One aspartate stands out at this site: it is the only contact residue on a strand, an acid among the loops and helices that make up the rest of the surface the binder covers. It belongs to a HIT domain-containing protein from Alphaproteobacteria, and the sequence used may be one domain of a longer protein. HIT proteins are named for a histidine triad motif, and many of them act on nucleotides.

No laboratory assay was run: the structures are computed, and every effect on binding described here is a model's prediction, not a measurement.

Target sequence: MDRRLLDVSYPVVELETAVVRLWRDFTHPGRALLIPLAEVREIHDLEAEDYFLLMAELRRLSRVLARLYQADKMNLACFGNQVPWLHWHVIPRRRDDAQWPLSVWEELPDPSPVDDEVLAEHAERLHWALLDDDGEMS

The binder is a nanobody, a single antibody domain that makes most of its contacts through three loops, CDR1, CDR2 and CDR3.

Starting design: EVQLVESGGGVVQPGGSLRLSCVASRIISDRTLMAWYRQTPGNQRDWLATIFGGTIISYADSVKGRFTVSRDNAKNTVYLQMNSLRPEDTALYYCRDINGNYWGQGTLVTVSS

The predicted pose of the binder on its target:
Amino acid sequence: MDRRLLDVSYPVVELETAVVRLWRDFTHPGRALLIPLAEVREIHDLEAEDYFLLMAELRRLSRVLARLYQADKMNLACFGNQVPWLHWHVIPRRRDDAQWPLSVWEELPDPSPVDDEVLAEHAERLHWALLDDDGEMS
Amino acid sequence: EVQLVESGGGVVQPGGSLRLSCVASRIISDRTLMAWYRQTPGNQRDWLATIFGGTIISYADSVKGRFTVSRDNAKNTVYLQMNSLRPEDTALYYCRDINGNYWGQGTLVTVSS
Repeated sequence: MDRRLLDVSYPVVELETAVVRLWRDFTHPGRALLIPLAEVREIHDLEAEDYFLLMAELRRLSRVLARLYQADKMNLACFGNQVPWLHWHVIPRRRDDAQWPLSVWEELPDPSPVDDEVLAEHAERLHWALLDDDGEMS
Repeated sequence: EVQLVESGGGVVQPGGSLRLSCVASRIISDRTLMAWYRQTPGNQRDWLATIFGGTIISYADSVKGRFTVSRDNAKNTVYLQMNSLRPEDTALYYCRDINGNYWGQGTLVTVSS
């Protein structure tokens, strides 16, 4: 896993096809990374079964974050211009956040990092929320 | 821009209690991540407590069990209840809105016998 993704994030949980990590800067609380275990560059490089499982996990992460952080909208982004390995930003947005309605990459605010204890508590809560949502596949 | 105003600081004897308040100039909600910090002269601000909604609450080990953070969204206010105060709790106490990285001016707490 690319160190640049590790340096900006805090570990949450390993799912079947991807790891979930929590973004360290809390300008948008609950911003997370979904990083496939399969180290590929593009979504079309995934085997079909891995693609379907990954999309199911992306959908689950989005649903859980939206509920946990009471999002008005979820932003999902997959770029790769700096870190070329496939990864998703999954970002709870609020109509009153400082950057609404712009993307989080526009008009960057001053950083708002939090202490590791805060990251640990939010990571634990997200981990438990993902486990609880696992049973809602019906 | 958000303005945060702390109040409730003062002089108290060891073992005493104080309740700090932080009033925000904008509506705060369960989606606003609020925190308390303190600072002594010549040192960095130390994190004490963070609250998101009513259920994601964290405390620094140094204050866990003695301090309680809470919020009253109808009043745009966050509180820090400080019990069993010690001389080492003497500091300038700050409120922070983490979402926007806004800080208040601080309220002074002095714990002395």

Numbering runs sequentially along each chain, so it does not follow antibody schemes.

The aspartate is target Asp72. In the starting design, binder Arg31 in CDR1 formed a salt bridge with it and also hydrogen-bonded to the backbone of target Gln70. CDR2 lay over the target helices around Val118, His122 and Arg125, while CDR3 ran along the loop from Asp110 to Asp115. The starting design was the first template; any design that ranked above the template replaced it.

## Leu33Arg/Ile98Leu

This design changed one CDR1 and one CDR3 residue. It ranked far lower than the template, which stayed in place. Leu33 had packed against target Phe26 and Pro29, and Ile98 had packed on Val114 while its backbone hydrogen-bonded to Ser112. The model gave no trustworthy placement for the new pair, so their contacts are unknown. A likely factor is the charge that Arg33 brought to a hydrophobic spot. Leucine is about as hydrophobic as isoleucine, and its share of the loss cannot be separated.

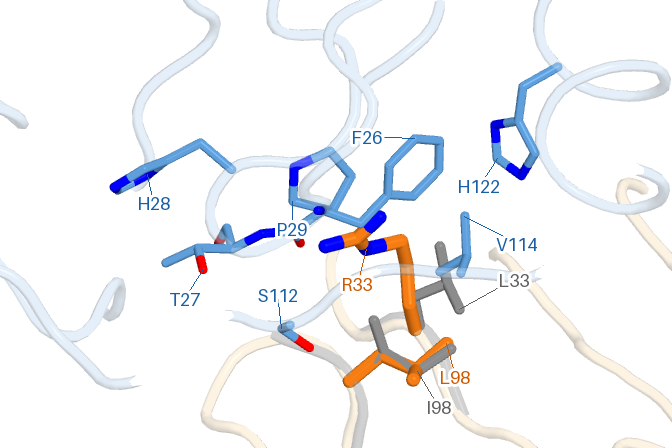
Binder substitutions Leu33Arg and Ile98Leu, with the old side chains in gray, the new ones in orange and target residues including Phe26, Pro29, Ser112 and Val114 in blue. Here and below, any dashes link polar atoms that lie close in one sampled model; some don't hold up in repeat predictions, and the text doesn't count them.

## Arg31Glu/Arg96Gly

Here a CDR1 arginine became an acid and a CDR3 arginine lost its side chain. The pair was predicted to destabilize the complex severely, and the template was kept. Arg31 had held target Asp72 by a salt bridge and packed on Gln70 and Arg94. Arg96 had hydrogen-bonded to Ser112 and to the backbone of Pro113. No reliable pose came back. Glu31 would probably repel Asp72, since both are negative, but the loss of Arg96 may have counted too.

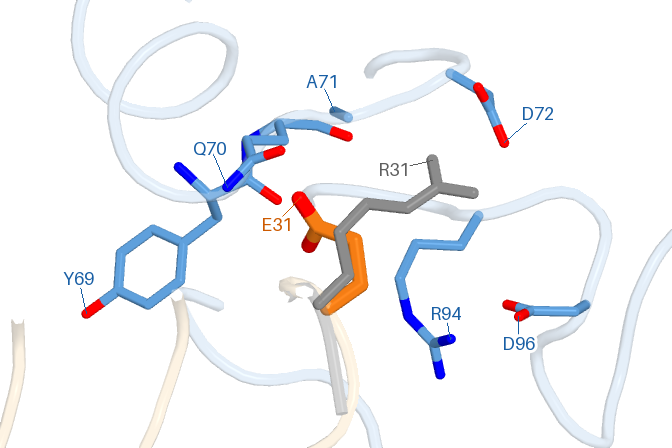
Binder substitution Arg31Glu near target Gln70, Asp72 and Arg94.

## Asp30Val/Ile98Leu

This design paired a CDR1 substitution at the edge of the interface with leucine at CDR3 position 98. By the score it was far inferior, so the template did not change. Asp30 had only grazed target Gln70, whereas Ile98 had packed on Val114 and bonded to Ser112 through its backbone. The model could not settle on a pose. The old contacts do not explain so large a drop: Asp30 had little to lose, and Ile98Leu is a mild change in chemistry.

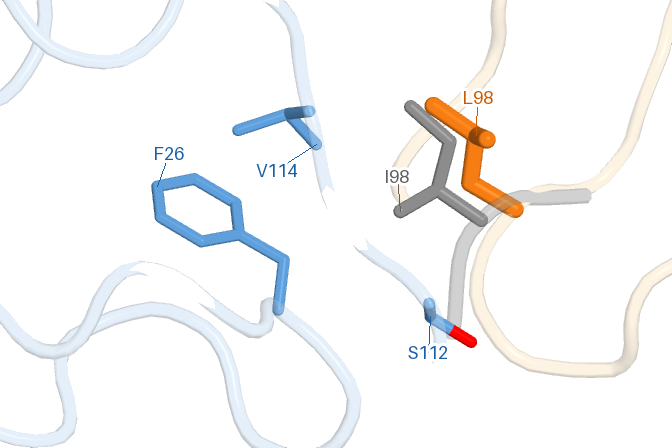
Binder substitution Ile98Leu near target Phe26, Ser112 and Val114.

## Thr55Asn/Asn101Gln

One CDR2 and one CDR3 residue were replaced by amides. The design was expected to hurt binding, plainly but not drastically, and the template stood. Asn55 kept the backbone hydrogen bond to target Arg125 that Thr55 had made. Gln101 still reached the backbone of Pro111, and added bonds to the backbone of Asp110 and to Ser112. Meanwhile, Arg96 lost its bonds to Ser112 and the Pro113 backbone. Glutamine is longer than asparagine, and that extra length may have disturbed the neighboring CDR3 contacts.

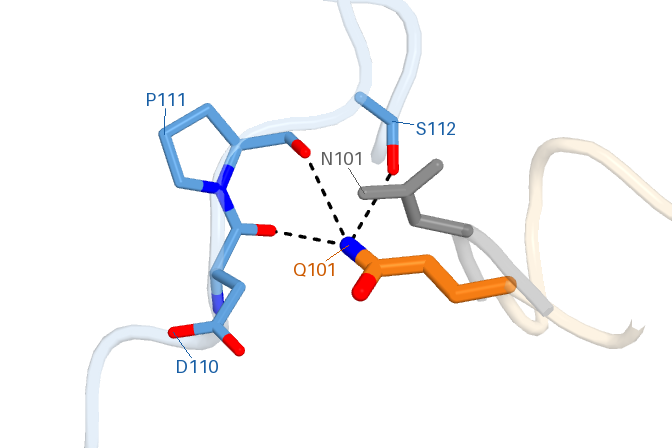
Binder substitution Asn101Gln near target Asp110, Pro111 and Ser112.

## Leu33Tyr/Asn99Asp

These substitutions fell on CDR1 and CDR3 residues that shared a target neighbor, Pro29. The pair was predicted to be very harmful, leaving the template as it was. Leu33 had packed on Phe26 and Pro29, and Asn99 on Pro29 alone. With no dependable pose, what Tyr33 and Asp99 would touch remains unknown. Tyrosine is aromatic but bulkier than leucine, so crowding is one possible cause; the new charge at position 99 is another change that cannot be ruled out.

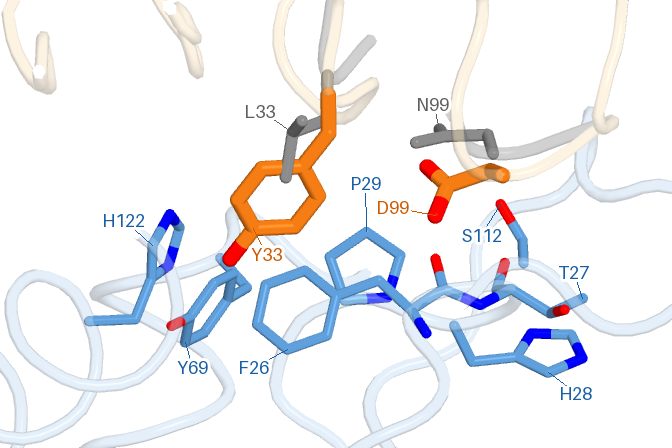
Binder substitutions Leu33Tyr and Asn99Asp near target Phe26, Pro29 and neighboring residues.

## Ile57Val/Ser58Asp

Two adjacent CDR2 residues were changed. The result ranked far below the template, which was retained. Neither residue had done much: Ile57 brushed target Glu121, and Ser58 lay lightly against Val118 and Glu121. The model offered no convincing pose for the new pair. Asp58 placed a negative charge near an acidic residue, so repulsion is a reasonable inference. Ile57Val only trims a hydrophobic side chain, but it was not tested alone.

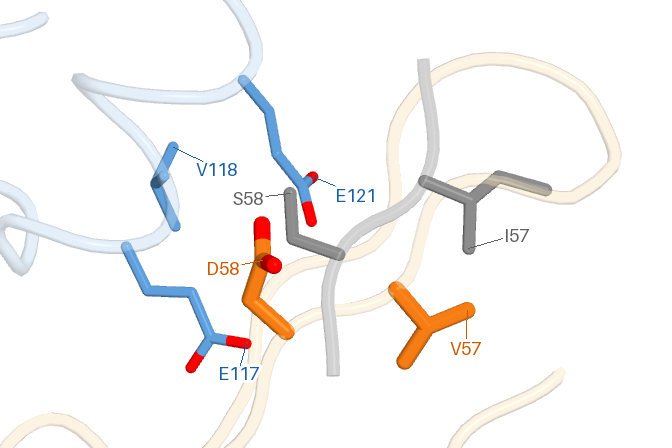
Binder substitutions Ile57Val and Ser58Asp near target Glu117, Val118 and Glu121.

## Ser58Thr/Asn99Gly

This design enlarged a CDR2 side chain slightly and removed one in CDR3. It was predicted to stabilize the complex, ranked higher, and became the new template. Where Ser58 had only brushed the target helix, Thr58 packed on Glu117, which fits its extra methyl group. Gly99 gave up the packing of Asn99 on Pro29 and kept only light touches on Phe26, Thr27, Ala98 and Ser112. Elsewhere, the backbone of binder Arg31 gained a hydrogen bond to target Arg94. The gain belongs to the pair, as neither substitution was tried alone.

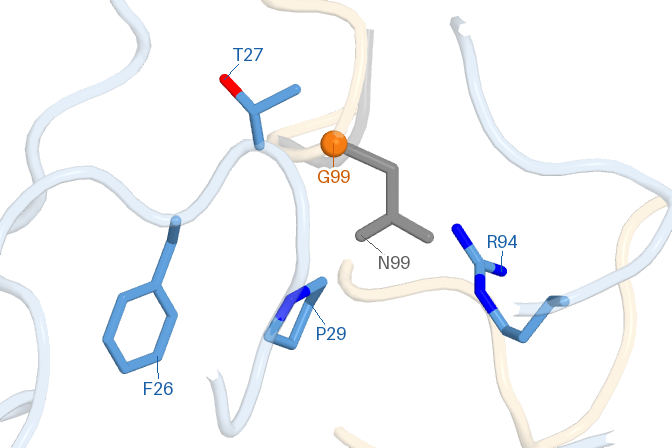
Binder substitution Asn99Gly near target Phe26, Thr27, Pro29 and Arg94.

## Arg26Asp/Gly99Leu

A CDR1 arginine was turned into an acid, and the new glycine at position 99 into a leucine. The design was expected to hurt badly, and the template carried on unchanged. Arg26 had made only slight contact with target Asp96, and Gly99 had rested lightly near Phe26, Thr27, Ala98 and Ser112. No firm pose emerged. Asp26 would put like charge near Asp96, which may have contributed, but the bulk of Leu99 could equally be to blame.

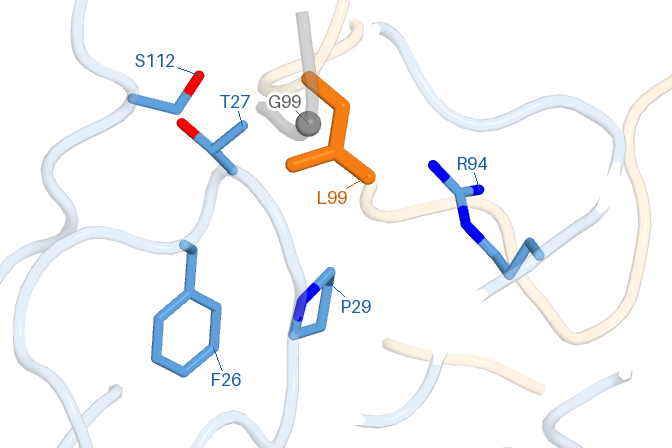
Binder substitution Gly99Leu near target Phe26, Thr27, Pro29, Arg94 and Ser112.

## Arg96Lys/Gly100Arg

Both substitutions lay in CDR3. One exchanged a basic residue for another, and the other put a long basic side chain where there had been none. Together they were predicted to be helpful, and the design became the template. Lys96 kept the hydrogen bond to target Ser112 but lost the one to the Pro113 backbone. Gly100 had made no lasting contact; Arg100 formed a salt bridge with Asp96, packed on it and hydrogen-bonded to its backbone. Ile98 also came to pack on Phe26, and Asn101 bonded to the backbone of Asp110. The opposite charges of Arg100 and Asp96 offer the plainest reason for the gain, though Lys96 came with them.

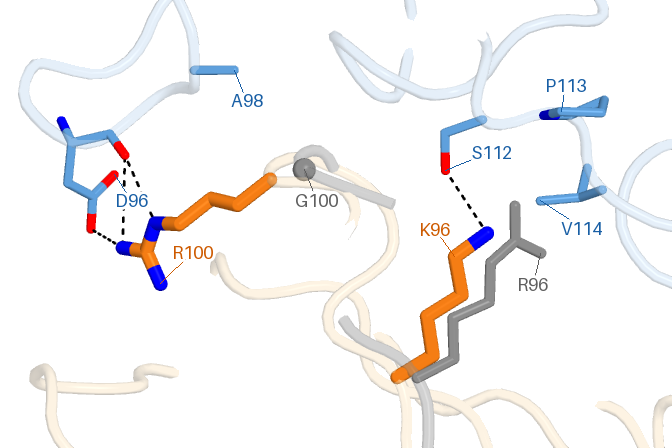
Binder substitutions Arg96Lys and Gly100Arg near target Asp96, Ala98, Ser112, Pro113 and Val114.

## Thr55Ser/Asn101Thr

This design made a small trim in CDR2 and replaced the CDR3 asparagine with threonine. It was greatly inferior by the score, and the template held. Ser55 preserved the backbone hydrogen bond to target Arg125. Thr101, in contrast, had no steady contact, while Asn101 had bonded to the backbone of Asp110 and packed on Ser112. Lys96 lost its bond to Ser112, and Ile98 lost its Ser112 bond and its packing on Val114. Threonine lacks the amide of asparagine, which may be why the local contacts came apart.

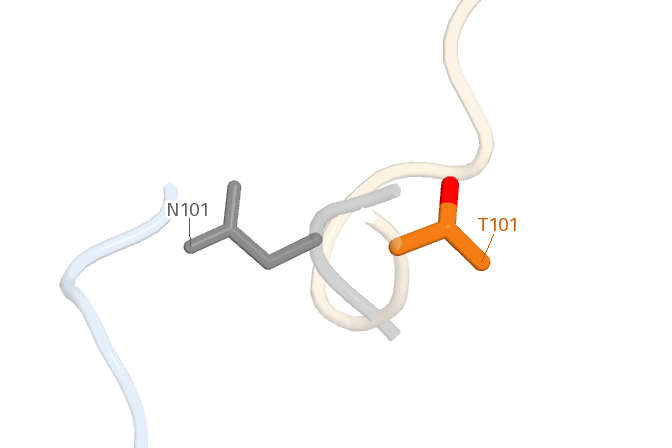
Binder substitution Asn101Thr, with the old binder laid onto the new pose and no target residue close enough to be drawn.

## Asp30Ile/Asn101Met

Two polar residues, one in CDR1 and one in CDR3, gave way to hydrophobic ones. The complex was predicted to be strongly destabilized, and the template was not replaced. Ile30 did gain packing on target Gln70, which Asp30 had scarcely met. Met101 packed on Pro111 and Ser112 but could not replace the side-chain hydrogen bond of Asn101 to the Asp110 backbone, a plausible part of the loss. The bond from Lys96 to Ser112 and the salt bridge from Arg100 to Asp96 also disappeared, although Arg100 found the backbone of Asp97.

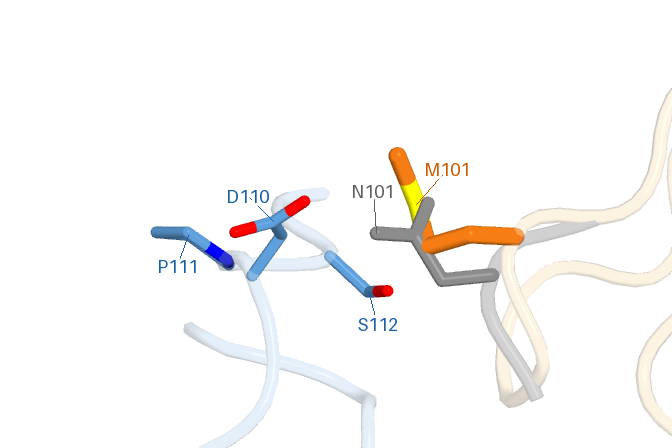
Binder substitution Asn101Met near target Asp110, Pro111 and Ser112.

## Ile98Gly/Asn101Gly

Two CDR3 side chains were removed. The design ranked far lower, so the template remained. Gly98 retained the backbone hydrogen bond to target Ser112 but lost the packing of Ile98 on Phe26 and Val114. Gly101 merely skimmed Ser112, without the bond of Asn101 to the Asp110 backbone. Other losses followed: Arg31 to the Gln70 backbone, Lys96 to Ser112, and the salt bridge of Arg100 with Asp96. Glycine has no side chain with which to make either missing contact, which probably explains much of the fall, but not how it divides between the two positions.

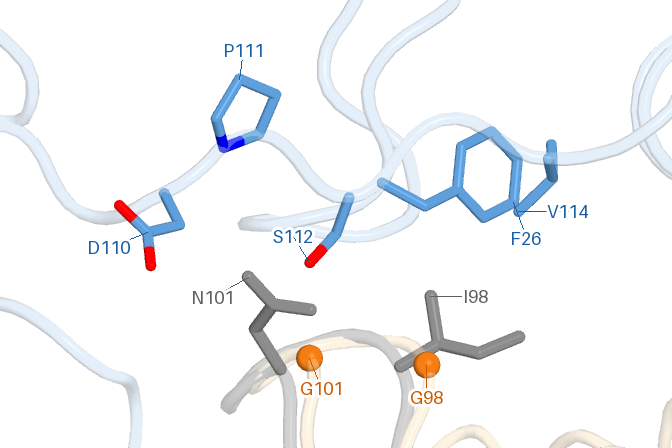
Binder substitutions Ile98Gly and Asn101Gly near target Phe26, Asp110, Pro111, Ser112 and Val114.

## Thr50Arg/Ile98Leu

A small CDR2 residue became a long, charged one, again alongside leucine at position 98. The pair was predicted to be severely harmful, and the template was left alone. Thr50 had packed on target Val118, and Ile98 on Phe26 and Val114. No usable pose was obtained. Arginine is much larger than threonine and carries a charge, so it probably suited the space beside Val118 poorly. The part played by Leu98 is still unresolved.

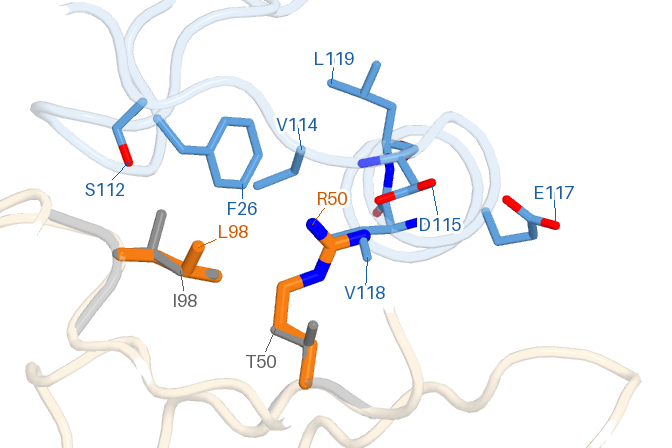
Binder substitutions Thr50Arg and Ile98Leu near target Phe26, Ser112, Val114, Glu117 and Val118.

## Lys96Arg/Gly99Asn

This design returned two CDR3 positions to their starting residues while keeping Thr58 and Arg100. It was expected to hurt, by a clear but not extreme margin, and the template stayed. Arg96 regained its hydrogen bond to the target Pro113 backbone and kept Ser112; Asn99 again packed on Pro29. Against that, Arg100 lost its salt bridge with Asp96, Ile98 its packing on Phe26, and Thr58 its packing on Val118. Losing the pairing of opposite charges at Asp96 may have outweighed the local gains.

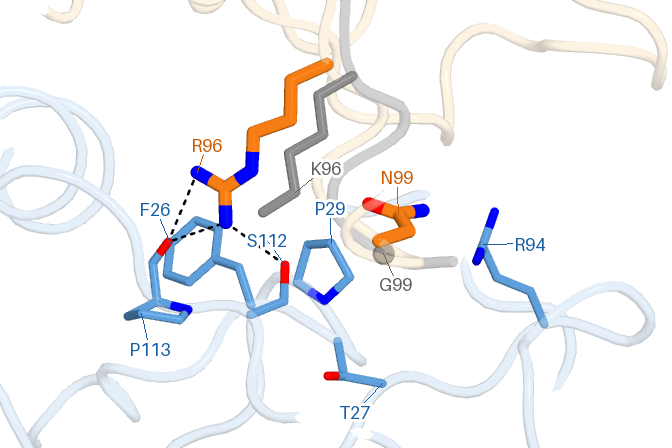
Binder substitutions Lys96Arg and Gly99Asn near target Phe26, Pro29, Arg94, Ser112 and Pro113.

## Asp30Asn/Arg31Glu

Neighboring CDR1 residues were changed, one losing its charge and the other reversing it. By the score the design was far inferior, and the template was unaffected. Asp30 had only skirted target Gln70. Arg31 had carried the salt bridge to Asp72, the hydrogen bond to the Gln70 backbone and packing on Gln70 and Arg94. The pose could not be trusted. As in the earlier design with Glu31, repulsion from Asp72 is the likeliest reason.

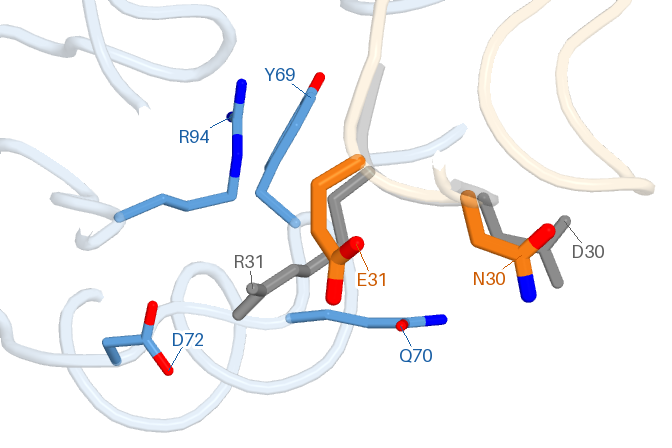
Binder substitutions Asp30Asn and Arg31Glu near target Tyr69, Gln70, Asp72 and Arg94.

## Ile56His/Asn101Lys

This design altered a CDR2 residue beside the target helix and the CDR3 asparagine. It was predicted to destabilize the complex heavily, and the template was kept. Ile56 had packed on target His122 and Arg125, and Asn101 had held the Asp110 backbone and packed on Ser112. The model reached no confident arrangement for the replacements. Lysine is longer than asparagine and charged, so it may not have fitted this spot, but His56 could also have done damage.

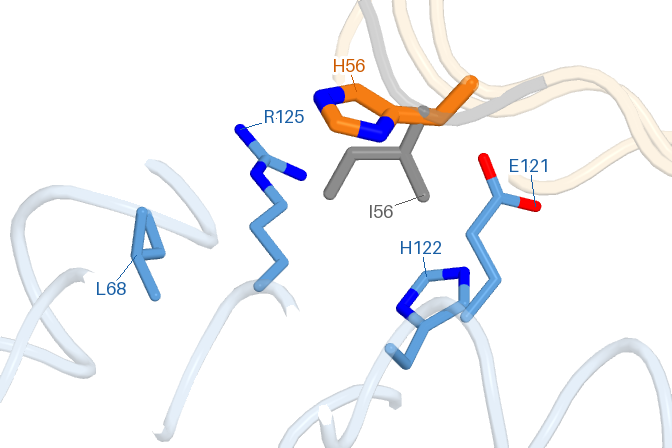
Binder substitution Ile56His near target Leu68, Glu121, His122 and Arg125.

## The best design

The best design was the one that introduced Arg96Lys/Gly100Arg on top of Ser58Thr/Asn99Gly. It ranked far higher than the starting design, and the model was confident of its predicted interface.

Final design: EVQLVESGGGVVQPGGSLRLSCVASRIISDRTLMAWYRQTPGNQRDWLATIFGGTIITYADSVKGRFTVSRDNAKNTVYLQMNSLRPEDTALYYCKDIGRNYWGQGTLVTVSS

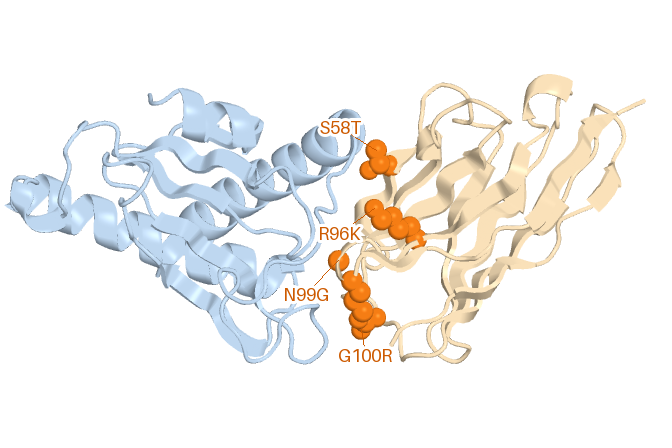
The whole final complex, with the target in pale blue, the binder in pale orange and the side chains that differ from the start as orange spheres.

## What this target wants from a binder

The predictions favor basic side chains facing the target's acids. Arg31 should stay positive to meet Asp72, as both designs with Glu31 fell far behind. Arg100 facing Asp96 came with a gain, and the salt bridge was missing from several weaker designs. At position 96, lysine did well beside Gly99 and Arg100, but its own effect was never isolated.

Position 101 favors asparagine: glutamine, threonine, methionine, glycine and lysine all ranked lower, each with a partner substitution. Reaching the Asp110–Pro111 backbone was not enough, since glutamine did so and still lost.

Hydrophobic side chains appear to suit positions 33 and 98, near Phe26, Pro29 and Val114. Isoleucine is the safer choice at 98, although leucine was only ever tested in company. At 99, glycine is favored over the larger residues tried, again with partners. In CDR2, the predictions favor a small, uncharged residue at 50 and threonine at 58, and they advise against an acid at 58, near Glu117 and Glu121. Ile56 is best left alone, while position 55 held Arg125 through its backbone whichever side chain it carried. Asp30 touched little, yet every design that changed it ranked far lower, for reasons the contacts do not show.